# A minibinder against NusB

The target is the transcription antitermination protein NusB from Robiginitomaculum sp. Its binding site combines exposed hydrophobic side chains, open backbone groups and several acidic residues, spread over helices and their connecting loops.

Target sequence: MNSAAQNHAKQHAIERRTARLRAVQALFQMDIGGMGARRVIEEFKENRLEGVDDTGAEGVADIALFEKLVRGVVEHQTAIDKAISAHLAKNWRLDRLDATVRGILRAASFEILQAPGTPTKVILDEYTDITGDFFSGPERGFVNAALDALARDERKDVLNA

Starting binder, 63 residues: MSEELRRFLREVERVLRRNGFDSNEKQIKRLRELVEEAAAAVKRGELYSEVFTRIIRNYKLNR

This is the structural model for those sequences.
Amino acid sequence: MNSAAQNHAKQHAIERRTARLRAVQALFQMDIGGMGARRVIEEFKENRLEGVDDTGAEGVADIALFEKLVRGVVEHQTAIDKAISAHLAKNWRLDRLDATVRGILRAASFEILQAPGTPTKVILDEYTDITGDFFSGPERGFVNAALDALARDERKDVLNA
Amino acid sequence: MSEELRRFLREVERVLRRNGFDSNEKQIKRLRELVEEAAAAVKRGELYSEVFTRIIRNYKLNR
């Protein structure tokens, strides 16, 4: 039996990972369906913040993190999109990416730019894992490279270590 | 069909093709079935994000 401290840490990690996944889903819904941020947050809070991950573990999303991610992307979208676009390979355009990949990049870039308390390694690991949930091809590497480049420019103290 | 639904189904198809659903006749048939199910699910009132996630996860479980 895992210790109580290990169980709490596992549960907290599942809640935060679930929140990040749900934020990506919400951003996808907004992008494809044109649903506004207020409506999508309400819809997700009522019905969509629970789930079972790939290992069969049940998790309730960290609601505060979910809301922070969705609202934060919307509130800072111009700056976030500019930062992402500056770190994509020369011939790539953010508006030409799959909506799923764009949502991943936006949520992750919000955390890099606006959540300095979350370690860069955690952000990159979580969002490349989420990318792997949807894609078996090169998308994971693409997302990791773009986010790593962004973090190198925006989080200099971590990268100089 | 609505412009939103059309855009959604194009993304479903695009992602499925990138994950190998155009590699042989059996996979192409599955692609068509998944796109049809995606359209039906949205018409029943499911969110685009729910339908998309379910379809992508289901293909990964069956590969």

The binder meets this site mainly through helices 1 and 3. Each design is compared with its parent, the best design up to that point. All structures and effects described here are model-based predictions, untested by experiment.

## Around target Phe28

Carrying Glu11 to Thr, the binder is predicted to interact far more weakly than its parent. In helix 1, Glu11 lies against target Phe28, Asp98 and Ala99 and hydrogen bonds to the backbone of Ala99 and Thr100. Threonine keeps only the Phe28 contact, probably because it is too short to reach that backbone.

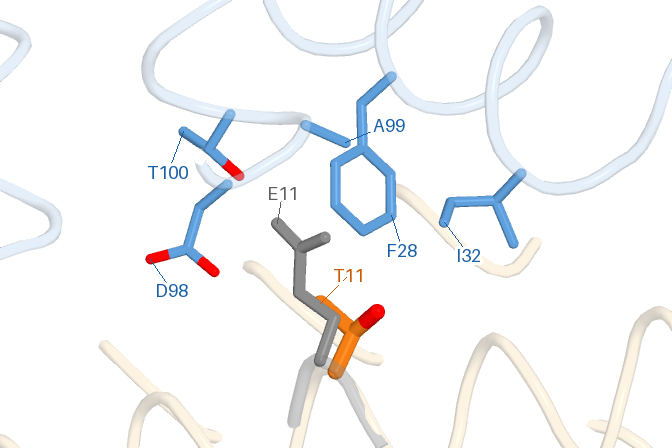
Glu11 to Thr near target Phe28, Ala99 and Thr100, with the old side chain gray, the new one orange and target residues blue. Each close-up shows one of several predicted models, with close polar atoms joined by dashes; the text goes by what most predictions agree on, which may be fewer bonds.

In the variant with Arg14 to Ala and Phe52 to Gln, the modelled interaction is weakened. Alanine gives up the helix 1 salt bridge to target Asp98. In helix 3, Phe52 rests against target Phe28, Thr100 and Phe134; glutamine hydrogen bonds to Thr100 but loses Phe134, as does binder Thr53. Either substitution could be responsible.

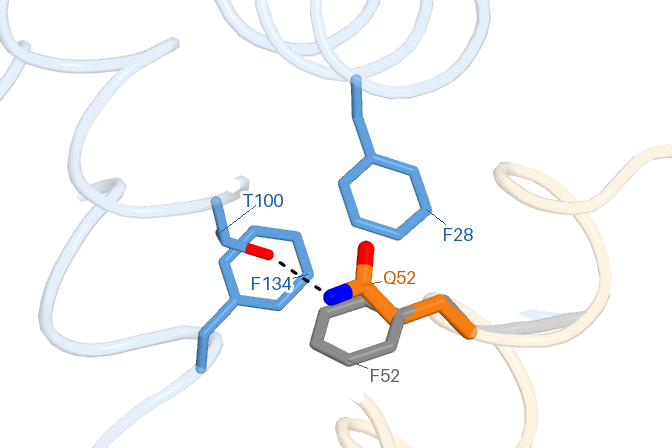
Phe52 to Gln with target Phe28, Thr100 and Phe134.

Leu47 to Met with Phe52 to Ile leaves the binder's predicted hold looser than the parent's. Methionine, in the loop before helix 3, keeps leucine's contacts with target Gln29, Glu43, Phe44 and Arg48, whereas isoleucine reaches only Phe28. The missing ring is the likelier cause, though the substitutions are not separated.

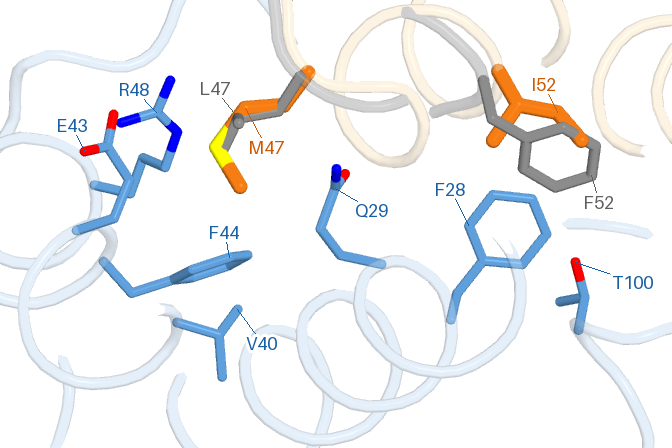
Leu47 to Met and Phe52 to Ile with target Phe28, Gln29, Phe44 and Thr100.

## The first turns of helix 1

For Glu4 to Tyr with Arg7 to Tyr, the prediction is a large regression from the parent. Binder Glu4 sits against target Gly33, while Arg7 touches Ile32 and holds Asp31 by a salt bridge and a backbone hydrogen bond. The variant cannot be placed reliably, so its contacts are unknown. Added bulk and the lost charge pair are both plausible causes.

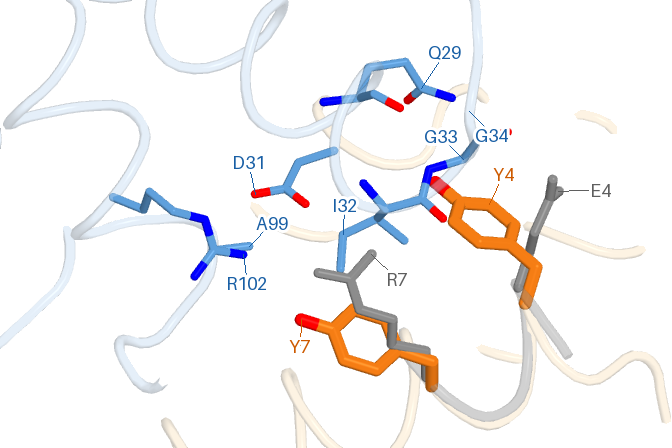
Glu4 to Tyr and Arg7 to Tyr laid onto the parent's pose, near target Asp31, Ile32 and Gly33.

Together, Phe8 to Asn and Glu11 to Gln sharply reduce predicted affinity. Binder Phe8 normally covers target Phe28 and Ile32, a hydrophobic surface that a small polar amide should suit poorly. With Glu11 also altered and no dependable model of the complex, the loss cannot be assigned to one position.

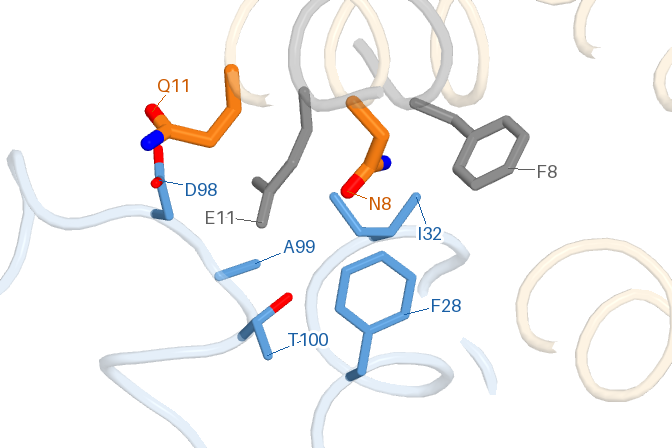
Phe8 to Asn and Glu11 to Gln laid onto the parent's pose, near target Phe28, Ile32 and Ala99.

Following Glu11 to Pro, the binder is expected to bind much less tightly, and its position on the target becomes uncertain. Proline cannot reproduce glutamate's hydrogen bonds to target Ala99 and Thr100, and it may also distort helix 1.

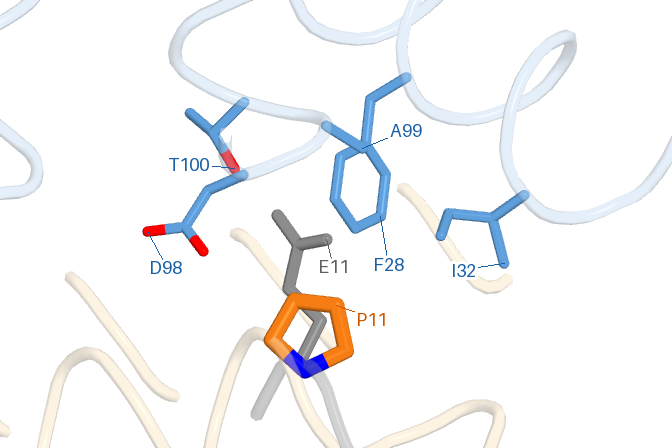
Glu11 to Pro laid onto the parent's pose, near target Asp98, Ala99 and Thr100.

## Helix 3 and the hydrophobic patch

Carrying Ile56 to Met, the binder forms a predicted interaction that roughly matches the parent's. Both side chains lie against target Phe134, suggesting that this helix 3 position accepts more than one hydrophobic shape. Binder Asn19 loses its hydrogen bond to the backbone of target Ser136 without evident cost. The parent stays.

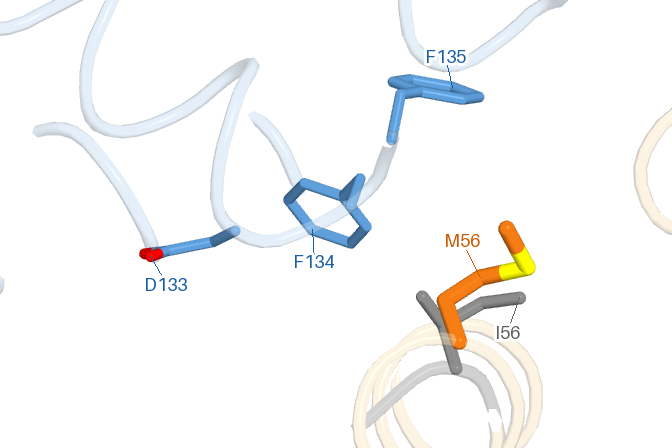
Ile56 to Met with target Asp133, Phe134 and Phe135.

In the Glu50 to Asp variant, the computed interaction is strengthened. The shorter acid, early in helix 3, keeps the salt bridge to target Arg48 while making less side-chain contact with it. Elsewhere, binder Thr53 reaches target Thr55, binder Arg54 pairs with target Asp54, and binder Lys60 hydrogen bonds to the backbone of target Phe135. The helix may be seating better. Asp50 is carried forward.

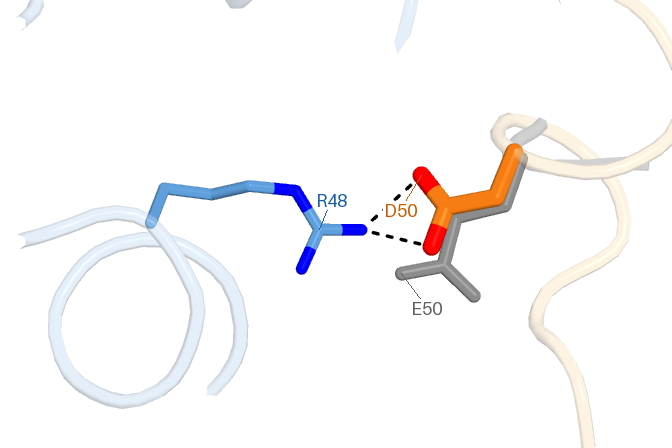
Glu50 to Asp with target Arg48.

Phe8 to Ala leaves the predicted hold far looser, with no well-defined binding position. A methyl group cannot cover target Phe28 and Ile32 as the ring does. Because this substitution stands alone, it points to binder Phe8 as a hydrophobic anchor.

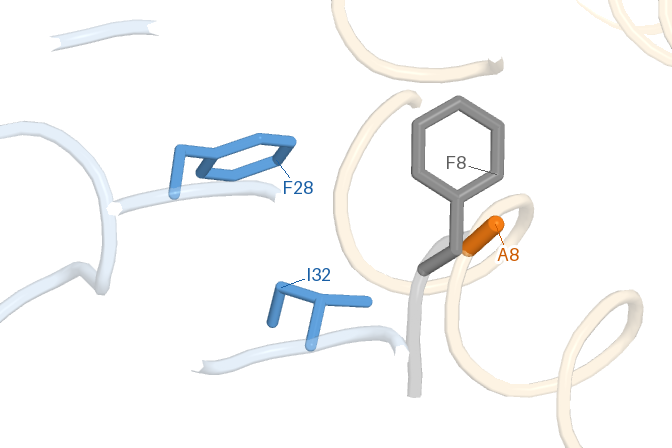
Phe8 to Ala with target Phe28 and Ile32.

For Phe52 to Tyr with Arg57 to Ala, the modelled result is a step back from the parent. Tyrosine keeps the ring's contacts and adds a hydrogen bond to target Thr100, while binder Glu11 loses its bond to that side chain. Alanine abandons the salt bridge to target Asp133 and the hydrogen bonds to the backbone of Thr55 and Gly56. Losing the arginine could explain the decline, but tyrosine may contribute.

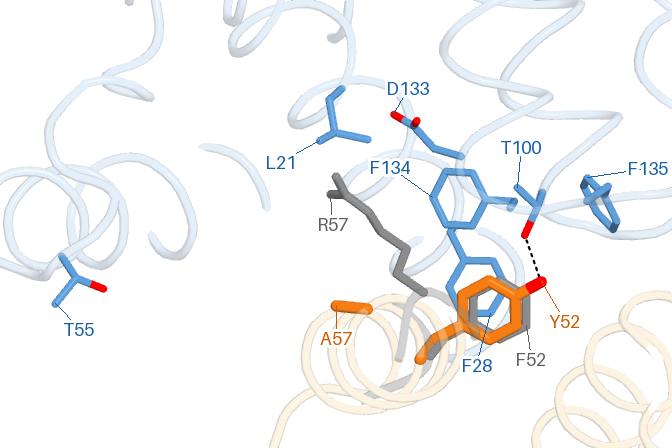
Phe52 to Tyr and Arg57 to Ala with target Phe28, Thr100, Asp133 and Phe134.

## The charged residues of helix 1

The combination of Glu11 to Trp and Arg18 to Val greatly reduces predicted affinity and yields no trustworthy binding geometry. Tryptophan puts a large ring where glutamate meets the target backbone, and valine cannot replace the salt bridges from binder Arg18 to target Asp98 and Glu139. Either could be damaging.

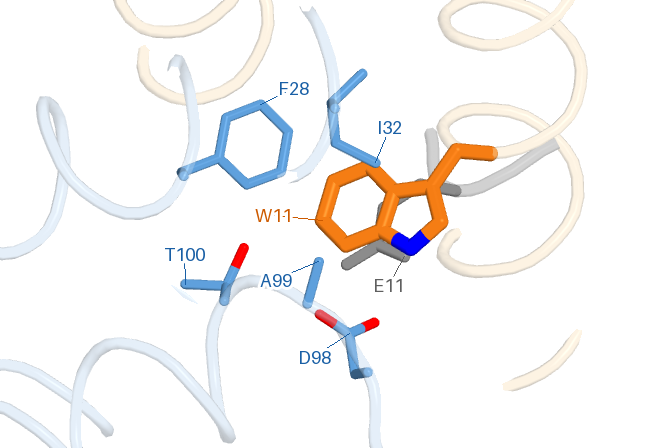
Glu11 to Trp with target Phe28, Asp98, Ala99 and Thr100.

Following Glu4 to Thr and Arg18 to Tyr, the binder is expected to bind far less tightly. Threonine only grazes target Ile32 and Gly33. Tyrosine leans on target Phe135 instead of pairing with Asp98 and Glu139, and binder Ser49 and Thr53 also lose contacts. A ring is probably a poor exchange for a positive charge here, although the effect of Thr4 is not isolated.

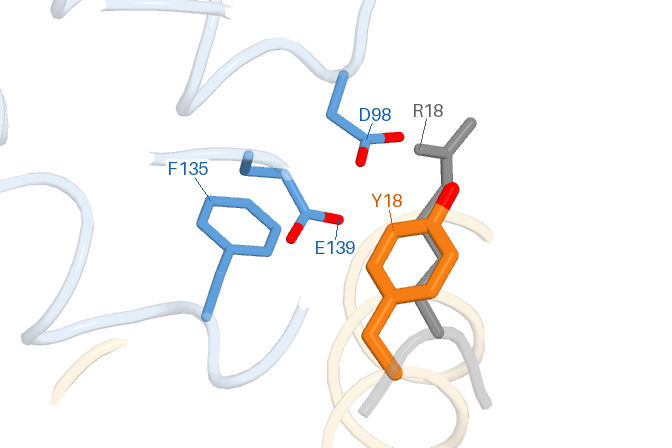
Arg18 to Tyr with target Asp98, Phe135 and Glu139.

Carrying Arg14 to Ser, the binder has a weaker predicted interaction than its parent. Serine still hydrogen bonds to target Asp98, but the salt bridge is gone, and binder Thr53 and Lys60 lose contacts too. As the earlier alanine design also suggests, this acidic patch seems to favor a positive partner.

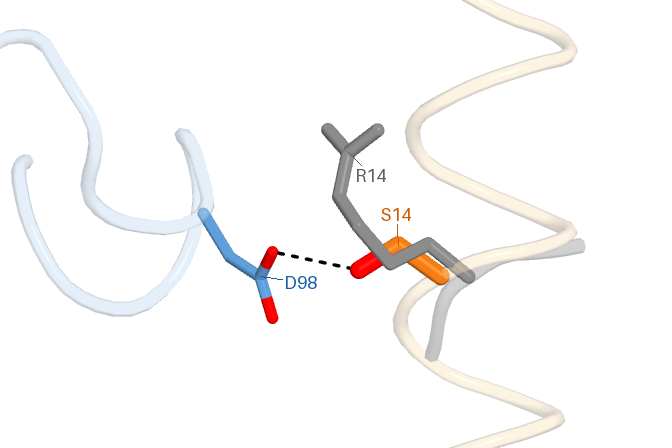
Arg14 to Ser with target Asp98.

In the Glu11 to Gln variant, the modelled interaction is greatly weakened. Glutamine touches target Ile32 and keeps the bond to the Ala99 backbone, but loses Phe28, Asp98 and Thr100. Although the amide removes a like charge near Asp98, the carboxylate is probably a better acceptor for the hydrogen bond donors of Ala99 and Thr100.

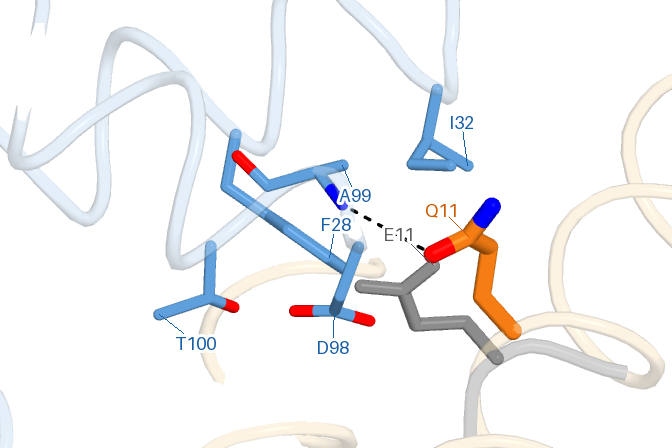
Glu11 to Gln with target Phe28, Ile32, Ala99 and Thr100.

## The edges of the site

Arg18 to Lys with Lys60 to Arg leaves the predicted hold tighter than the parent's. Lys18 preserves the salt bridges to target Asp98 and Glu139. Late in helix 3, Arg60 hydrogen bonds to the backbone of target Gly132 and Asp133, where lysine uses Gly132 and Phe135. Its broad guanidinium group may suit these carbonyls better, but neither substitution can be credited alone. Both are carried forward.

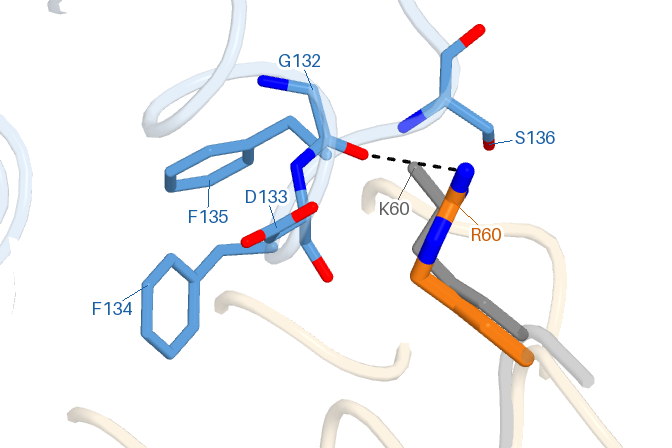
Lys60 to Arg with target Gly132, Asp133, Phe134 and Phe135.

For Glu4 to Ser with Ser49 to Ala, the prediction is an improvement on the parent. Ser4 exchanges a contact with target Gly33 for a hydrogen bond to the Ile32 backbone. In helix 3, Ala49 loses serine's side-chain bond to target Gln29 but keeps the backbone bond and the contact with Gln25. The gain could reflect the new bond or alanine's preference for helices. Both substitutions enter the parent.

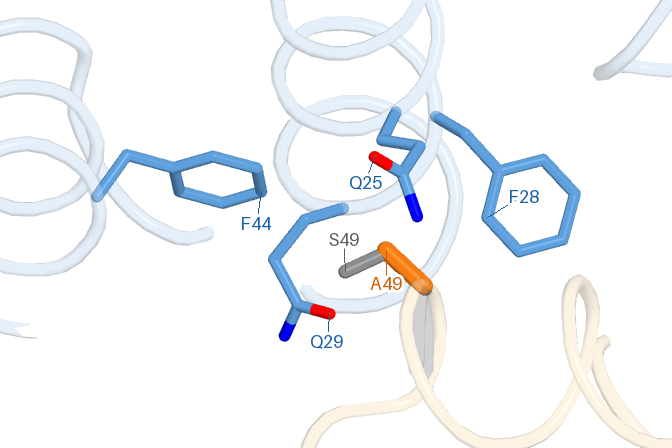
Ser49 to Ala with target Gln25, Phe28 and Gln29.

## Around target Asp98 and Ala99

Glu11 to Gln combined with Lys29 to Arg reduces predicted affinity. Binder position 29, in helix 2, makes no lasting target contact with either side chain. Gln11 gains a hydrogen bond to target Asp98 and keeps the one to the Ala99 backbone but loses Thr100, making it the likelier cause.

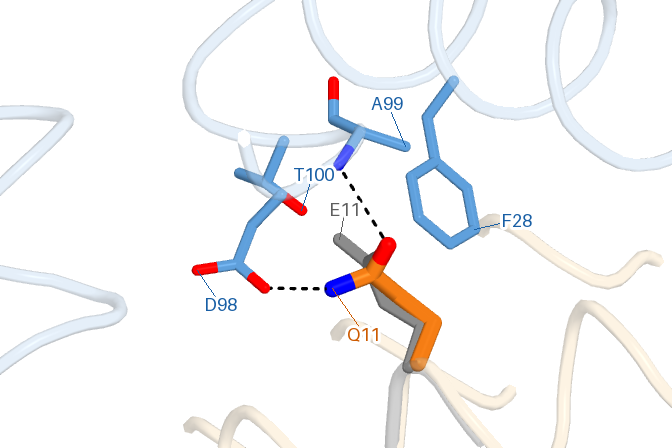
Glu11 to Gln with target Phe28, Asp98, Ala99 and Thr100.

Following Glu11 to Gln alone, on this same parent, the binder is again expected to bind less tightly. Glutamine bonds to target Asp98 and Ala99 while losing Thr100 and Phe28. It can therefore account for a decline without Arg29, and the bond to Asp98 appears to be insufficient compensation.

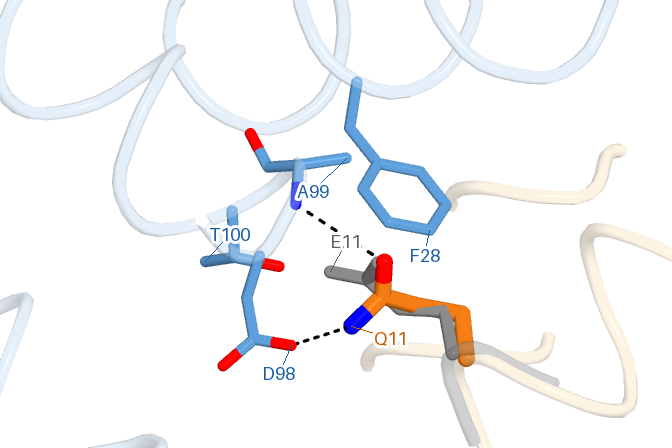
Glu11 to Gln beside target Phe28, Asp98, Ala99 and Thr100.

Carrying Glu11 to Gln and Val15 to Ala, the binder forms a predicted interaction about equal to the parent's. Gln11 touches target Ile32 and bonds to the Ala99 backbone, still without Thr100, while Ala15 keeps valine's contact with Phe135. Binder Arg7 gains a bond to the Ile32 backbone, and Arg14 and Lys18 settle against Asp98. The smaller residue may let helix 1 shift enough to offset the glutamine. The parent stays.

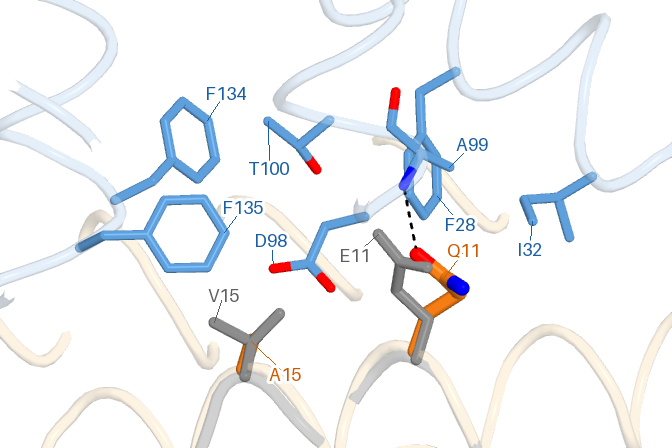
Glu11 to Gln and Val15 to Ala with target Ile32, Ala99, Thr100 and Phe135.

## What the site favors

The best design carries Glu4 to Ser, Arg18 to Lys, Ser49 to Ala, Glu50 to Asp and Lys60 to Arg. It is predicted to bind far better than the starting design, with a confidently modelled interface.

Final sequence: MSESLRRFLREVERVLRKNGFDSNEKQIKRLRELVEEAAAAVKRGELYADVFTRIIRNYRLNR

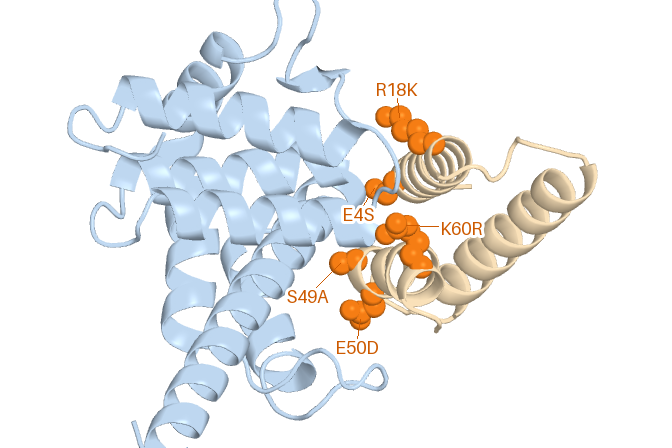
The final complex, with the target pale blue, the binder pale orange and side chains that differ from the start as orange spheres.

The predictions favor a hydrophobic center, with binder Phe8 over target Phe28 and Ile32, and binder Phe52 between target Phe28, Thr100 and Phe134. Binder position 56 accepts isoleucine or methionine. Beside this center they favor binder Glu11, bonded to target Ala99 and Thr100 despite the nearby Asp98; glutamine keeps pace only when accompanied by Ala15.

Around the center, they favor complementary charges: binder Arg14 and Lys18 facing target Asp98 and Glu139, and binder Asp50 facing target Arg48. Binder Arg7 and Arg57, paired with target Asp31 and Asp133, look worth keeping, though each is changed only in combination. At the edges, the favored design has small residues at binder positions 4 and 49 and an arginine at 60 that reaches the target backbone.

The predictions disfavor shrinking the aromatic side chains, placing short, bulky or helix-breaking residues at binder position 11, and neutralizing the positive residues that face the target's acids.